The target is the large ribosomal subunit protein uL23 from Mycoplasmatota, possibly just one domain of it. The site takes in its N-terminal stretch and nearby helix, strand and loop residues.

Target sequence: MAKVVDAKYYDLLRTPIITENSMQLVESANRYTFKVPKTANKVEIKKAVEAVFGVEVIKVNTITVLPKYKKVGKYAGLKPGYKKAIVQLKEGQKIPAFAV

The binder is a nanobody, numbered sequentially rather than by an antibody scheme.

Starting sequence: QVQLQESGGGLVMTGGSLRLSCAVSGRTSSLKDIAWFRQAPGKEREFVSGMQLRWAAPYSADSVKDRFTISRDKTKNTVYLQMNSLKPEDTAVYYCAATTRVVRLGSYEVENMDYWGQGTQVTVSS

The two are predicted to dock like this:
Amino acid sequence: MAKVVDAKYYDLLRTPIITENSMQLVESANRYTFKVPKTANKVEIKKAVEAVFGVEVIKVNTITVLPKYKKVGKYAGLKPGYKKAIVQLKEGQKIPAFAV
Amino acid sequence: QVQLQESGGGLVMTGGSLRLSCAVSGRTSSLKDIAWFRQAPGKEREFVSGMQLRWAAPYSADSVKDRFTISRDKTKNTVYLQMNSLKPEDTAVYYCAATTRVVRLGSYEVENMDYWGQGTQVTVSS
């Protein structure tokens, strides 16, 4: 019955980062890259991936991407920072979303 | 506010293939997951295959995972169920369902779905 996932985990796992390099990590090392809030810690990220996808996470690495200042004409905007999460799954498990 | 319309059902011989379509319309931005269920006469509606829309993550019930594939065409707001190697026990009314709730991949249940289509009959003859 309790198969509905806590919305906080859904909100924590924002978009997958799909680049040539991140897809190489999927194929070579079973590592998947997500954009997460900069306040997310590794324990929360592990729990969220396990809850949403039903997999076992054995390692999490994070990279903090700092906010960037951009100016457009006479107005300035701040592109907010975020955190990359690189999540390694137990051998034999996959997240099929990255196979799209 | 969300409308689901199935199509593609029909009569097919054992071993044949069909592709079901689920056209999704209305306020679709709130949807989290779409899934296919089926109901044979006298039986409870059961999960067949589903997809987490944000990540395009598919999942199929063990009984069909080698034969059925769920996919999506984002540009047409349409979800497909490709059914191959059909068997008489696949005979059922197939329903498209959608939910605004976050559901763990592989844990799709009838009571967690918010919207249902009208169903399309699939009949597999020997």

All structures and effects here come from comparing computed predictions, not from measurement. Substitutions are always in the binder, and the starting design is the initial running best.

Problem. The starting design has no reliable pose, so binder Trp55 in CDR2 has no assignable contacts. What does W55Y do?

Solution. Predicted affinity increases greatly, and W55Y is kept. Tyr55 lies against target Tyr10, Leu13, Pro16, Phe34, Val52 and Phe53 and hydrogen-bonds to the Leu13 backbone. Its ring probably suits this hydrophobic patch while its hydroxyl anchors it.

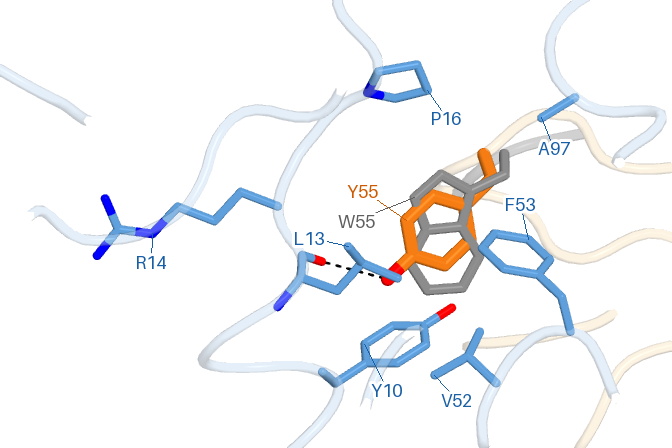
W55Y near target Tyr10, Leu13 and Phe53, with the old side chain gray, the new one orange and target residues blue. Here and below, any dashes link polar atoms that lie close in one sampled model; the description keeps to bonds found in a majority of the models.

Problem. Binder Lys32 in CDR1 rests against target Tyr10. How does K32F fare?

Solution. It is predicted to bind worse. Phe32 meets the same tyrosine, so the contacts do not explain the loss.

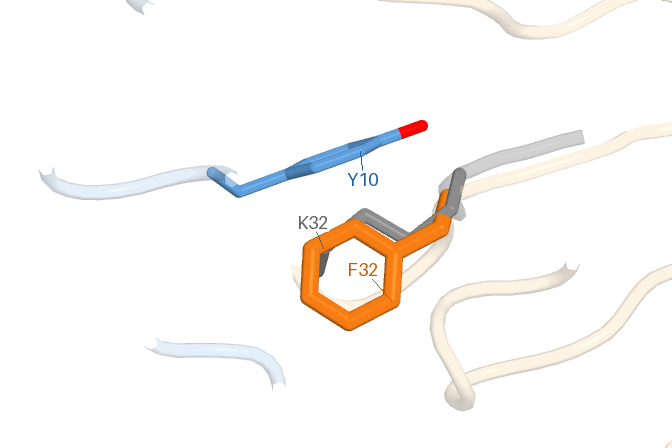
K32F beside target Tyr10.

Problem. In CDR2, binder Arg54 contacts target Tyr10 and hydrogen-bonds to the Tyr10 and Leu13 backbones, while Tyr55 covers the hydrophobic patch. What follows from R54Y with Y55L?

Solution. The calculation strongly disfavors the pair and finds no dependable pose. Both hydrogen-bonding side chains change at once, so neither can be blamed alone.

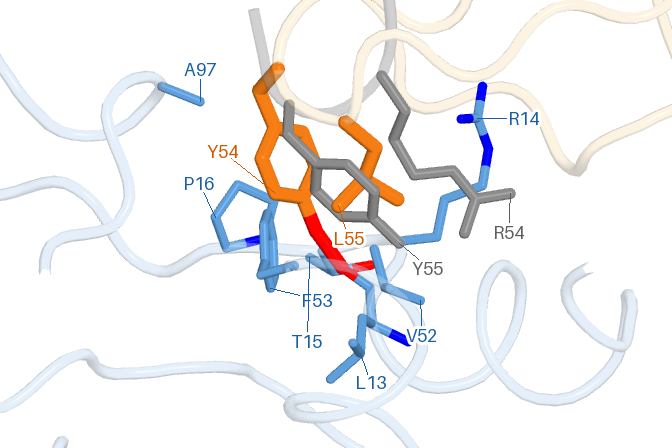
R54Y and Y55L near target Leu13, Arg14 and Phe53.

Problem. Binder Arg104 in CDR3 touches target Met1 and Gly54, hydrogen-bonds to the Ala2 and Ala51 backbones, and pairs its main chain with that of Lys3. What about R104L?

Solution. Predicted affinity decreases sharply, and the pose becomes uncertain. Branched, nonpolar leucine probably lacks the reach and hydrogen-bond donors this position uses.

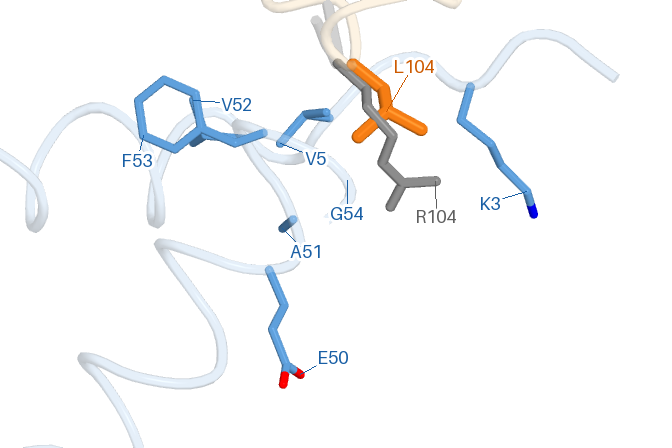
R104L near target Lys3, Ala51 and Gly54.

Problem. R54E reverses the charge of the binder residue bonded to the target's Tyr10 and Leu13 backbones. What happens?

Solution. This variant is a much poorer predicted binder, with no trustworthy placement. Glutamate cannot donate hydrogen bonds to backbone carbonyls, a likely cause.

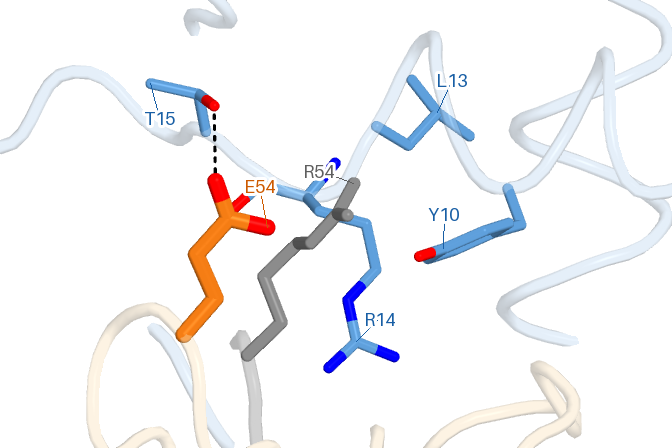
R54E near target Tyr10, Leu13 and Arg14.

Problem. Binder Val103 in CDR3 only grazes target Lys3 and Val52. What is the effect of V103I?

Solution. It is predicted to improve binding and joins W55Y in the running best. Ile103 settles against target Val4, suggesting that the extra carbon brings a hydrophobic partner within reach.

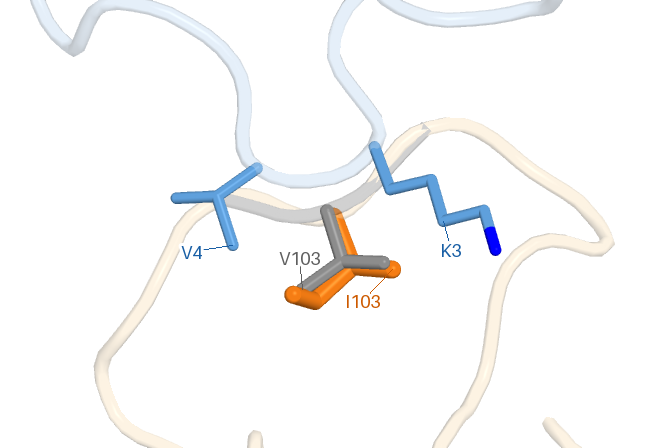
V103I beside target Lys3 and Val4.

Problem. Binder Arg104 now touches target Met1, Ala51 and Gly54 and keeps its hydrogen bonds. How does R104M compare?

Solution. Predicted affinity decreases. Met104 retains the main-chain bond to Lys3 and contacts Lys3, Ala51 and Gly54, but the bonds to Ala2 and Ala51 disappear. Binder Glu109 also loses its salt bridge to Lys3, though Ser107 gains a bond to that residue's backbone. A long, flexible chain apparently replaces only part of what arginine offers.

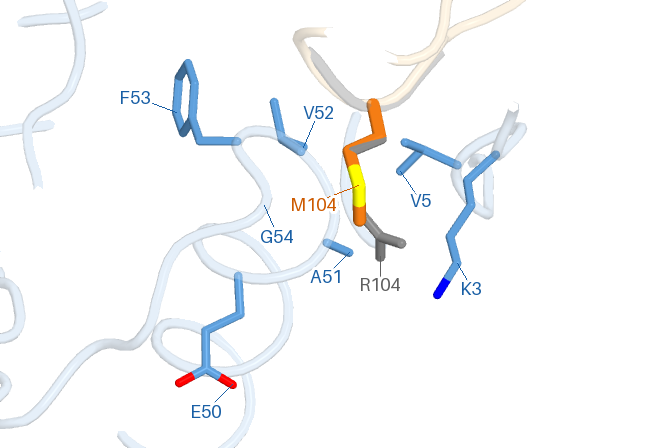
R104M near target Lys3, Ala51 and Gly54.

Problem. Binder Tyr55 sits among target Leu13, Phe34, Phe53 and their neighbors. What does Y55D do?

Solution. It is predicted to bind far worse, and no convincing pose emerges. A short, charged side chain is probably costly to bury in this nonpolar patch.

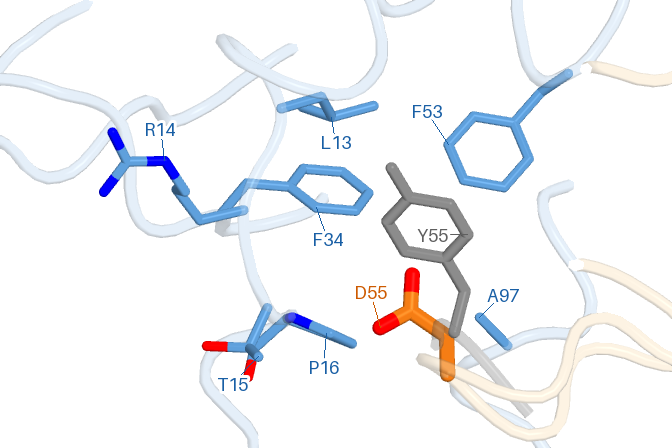
Y55D laid onto the earlier design's pose, near target Leu13, Phe34 and Phe53.

Problem. Binder Ala56 in CDR2 just brushes target Pro96 and Ala97. How does A56P fare?

Solution. It is predicted to impair binding severely. Pro56 hardly contacts Ala97, binder Arg54 trades its bond to the Leu13 backbone for one to Arg14, and Arg104 loses its bond to Ala51. Proline's rigid backbone may distort the loop that presents residues 54 and 55.

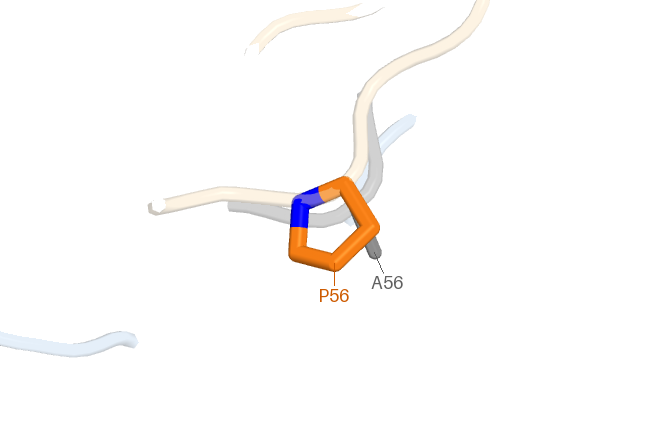
A56P, with no target residue close enough to be drawn.

Problem. Binder Tyr55 bonds to the target's Leu13 backbone, and nearby Ala57 in CDR2 touches Ala97. What comes of Y55W with A57V?

Solution. The pair is heavily disfavored by the calculation. Trp55 keeps most of the patch but loses Phe34 and bonds to the Arg14 backbone instead, while Val57 meets Ile95 and Pro96. The starting design's poor showing makes tryptophan a suspect, but valine's share is unknown.

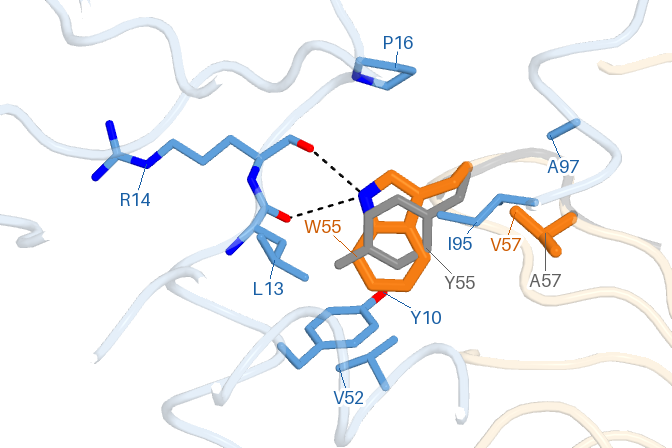
Y55W and A57V near target Leu13, Arg14, Ile95 and Ala97.

Problem. Binder Glu109 in CDR3 lies against target Lys3 and forms a salt bridge with it. What does E109V change?

Solution. The variant is a poorer predicted binder. Val109 touches Ala2 instead, and binder Arg104 loses its Met1 contact and Ala2 bond. The charge pair plausibly helps hold the target's N-terminus in place.

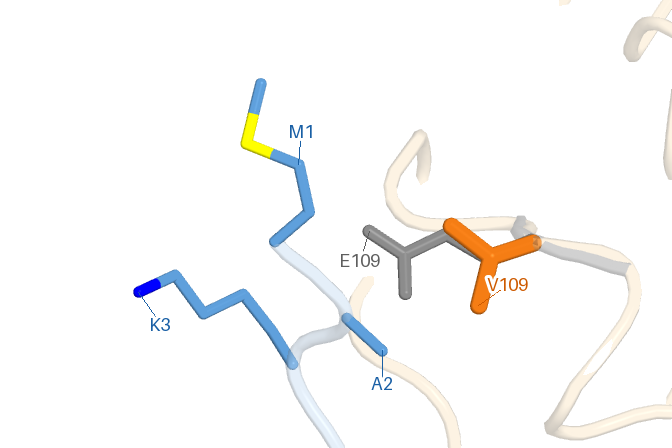
E109V beside target Met1, Ala2 and Lys3.

Problem. Binder Arg104 and Glu109 both engage target Lys3, through a main-chain bond and a salt bridge respectively. What about R104W with E109W?

Solution. Predicted affinity decreases steeply, leaving no reliable pose. Lost charges and added bulk could both contribute, and the two substitutions cannot be separated.

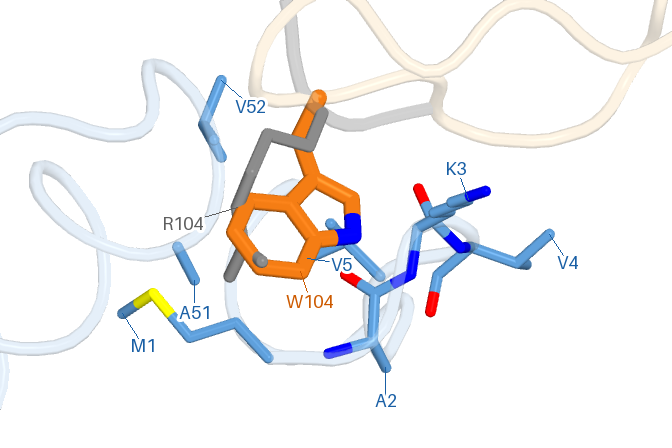
R104W laid onto the earlier design's pose, near target Met1, Lys3 and Ala51.

Problem. Binder Pro58 in CDR2 contacts target Pro96, and Ser107 in CDR3 contacts Lys3. How do P58M and S107A fare together?

Solution. The variant is predicted to bind better, and both substitutions are carried forward. Met58 lies on Ala97, while Ala107 stays on Lys3. Binder Ala57 gains contact with Phe53 and Arg104 with Lys3, but Tyr55 loses Pro16, Leu105 loses Pro96, and Arg104 loses its Ala51 bond. The interface may settle more comfortably, though neither substitution can be credited alone.

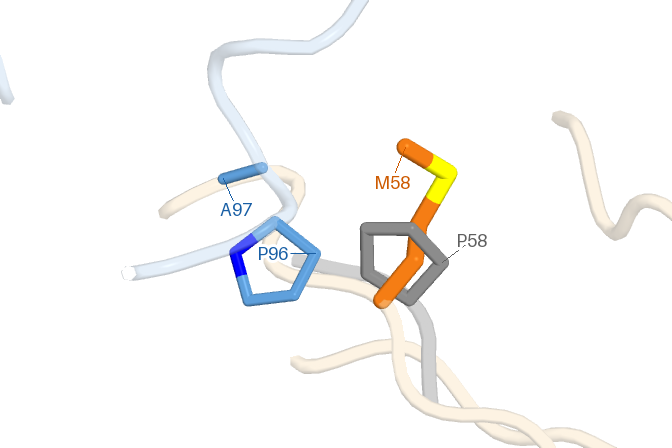
P58M beside target Pro96 and Ala97.

Problem. Besides its backbone bonds, binder Arg54 now hydrogen-bonds to the target's Tyr10 side chain and touches Arg14. Leu105 in CDR3 contacts Phe53 and forms a main-chain bond with Val52. What follows from R54Q with L105F?

Solution. The calculation strongly disfavors this variant and cannot place it with confidence. Weaker hydrogen bonding at 54, crowding at 105, or both could be responsible.

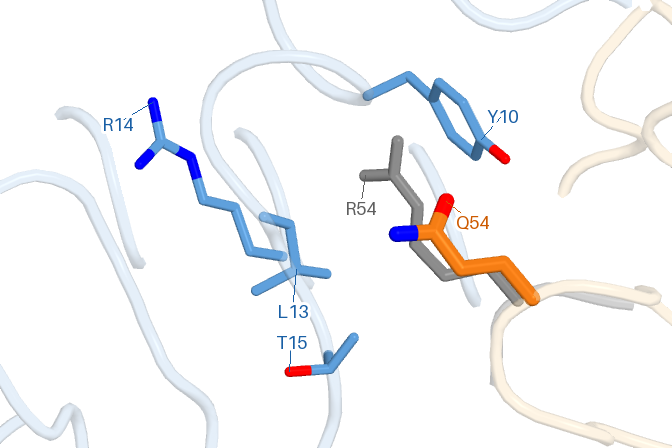
R54Q laid onto the earlier design's pose, near target Tyr10, Leu13 and Arg14.

Problem. Binder Ala56 now makes only glancing contact with target Ala97. What does A56S do?

Solution. Predicted affinity is essentially unchanged, and the running best keeps alanine. Ser56 merely skims target Pro96 through Ala99, so this peripheral position seems to tolerate either small residue.

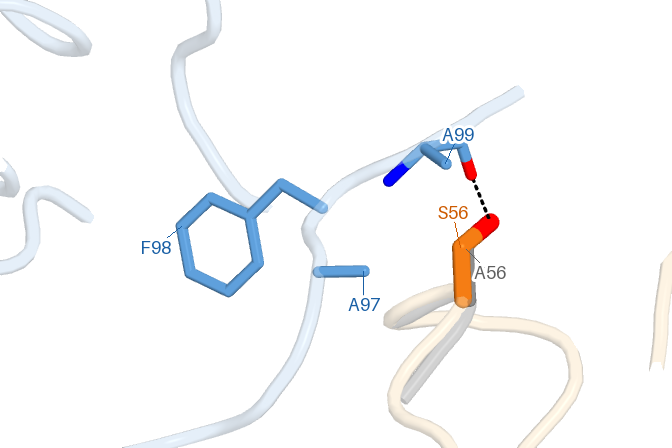
A56S near target Ala97, Phe98 and Ala99.

Problem. With binder Arg54 engaging target Tyr10, Leu13 and Arg14, what does R54Q do alone?

Solution. It is predicted to impair binding. Gln54 keeps both backbone bonds but loses the Arg14 contact and the bond to the Tyr10 side chain, which binder Asp33 picks up. A shorter, neutral donor seems only a partial replacement. The larger loss when L105F accompanies it suggests that Phe105 does additional harm.

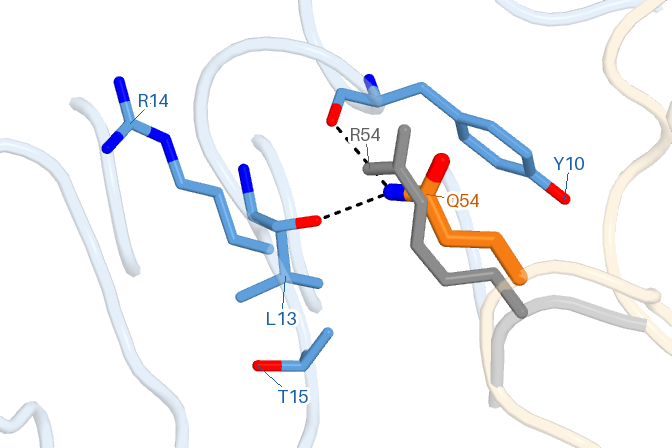
R54Q near target Tyr10, Leu13 and Arg14.

Problem. Binder Tyr55 contacts target Tyr10, Leu13, Phe34, Val52 and Phe53 and bonds to the Leu13 backbone. What happens when Y55F removes its hydroxyl?

Solution. The variant is predicted to bind far worse. Phe55 keeps all that packing and adds Pro16, but the Leu13 bond vanishes, as does binder Arg54's bond to the Tyr10 side chain. The ring alone appears insufficient without its polar anchor.

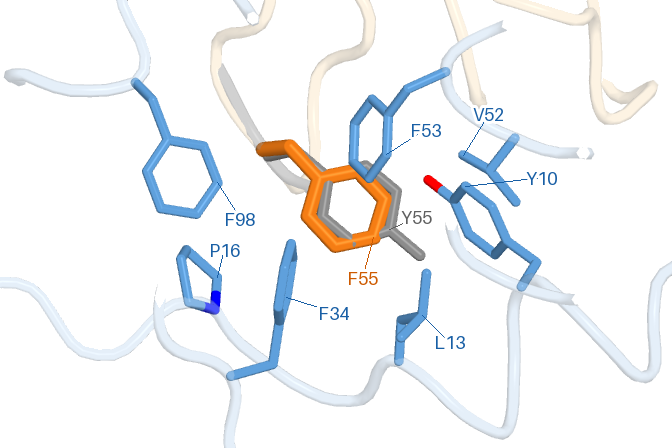
Y55F among target Tyr10, Leu13, Phe34 and Phe53.

The best design overall carries W55Y, P58M, V103I and S107A. It is a far better predicted binder than the start, and its interface is modelled with confidence.

Final sequence: QVQLQESGGGLVMTGGSLRLSCAVSGRTSSLKDIAWFRQAPGKEREFVSGMQLRYAAMYSADSVKDRFTISRDKTKNTVYLQMNSLKPEDTAVYYCAATTRVIRLGAYEVENMDYWGQGTQVTVSS

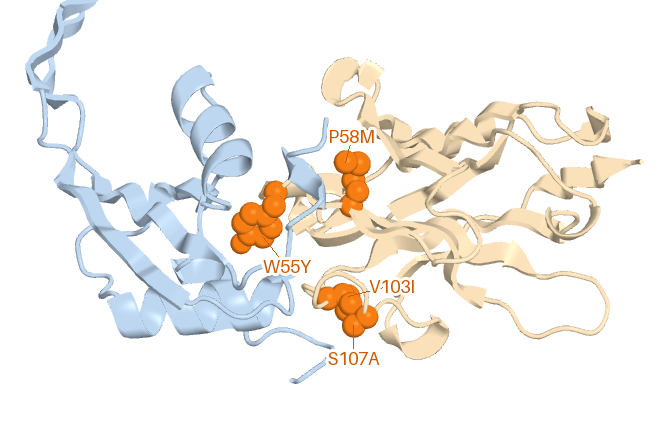
The whole final complex, with the target pale blue, the binder pale orange and side chains that differ from the start as orange spheres.

The predictions favor hydrophobic packing secured by hydrogen bonds to this target's backbone. In CDR2, that means tyrosine at 55, with its ring on the patch around target Phe34 and Phe53 and its hydroxyl at Leu13. Beside it they favor arginine at 54, a long donor reaching Tyr10 and Leu13.

In CDR3, binder Val102, Arg104 and Leu105 form main-chain bonds with target Val5, Lys3 and Val52. The calculation prefers arginine at 104 for the target's N-terminus, isoleucine at 103 against Val4, and glutamate at 109 opposite Lys3. Met58 and Ala107 are supported only as a pair.

The predictions argue against replacing Tyr55 even with another aromatic residue, giving up either key arginine or the salt bridge, and placing proline at 56 or phenylalanine at 32, and less directly at 105.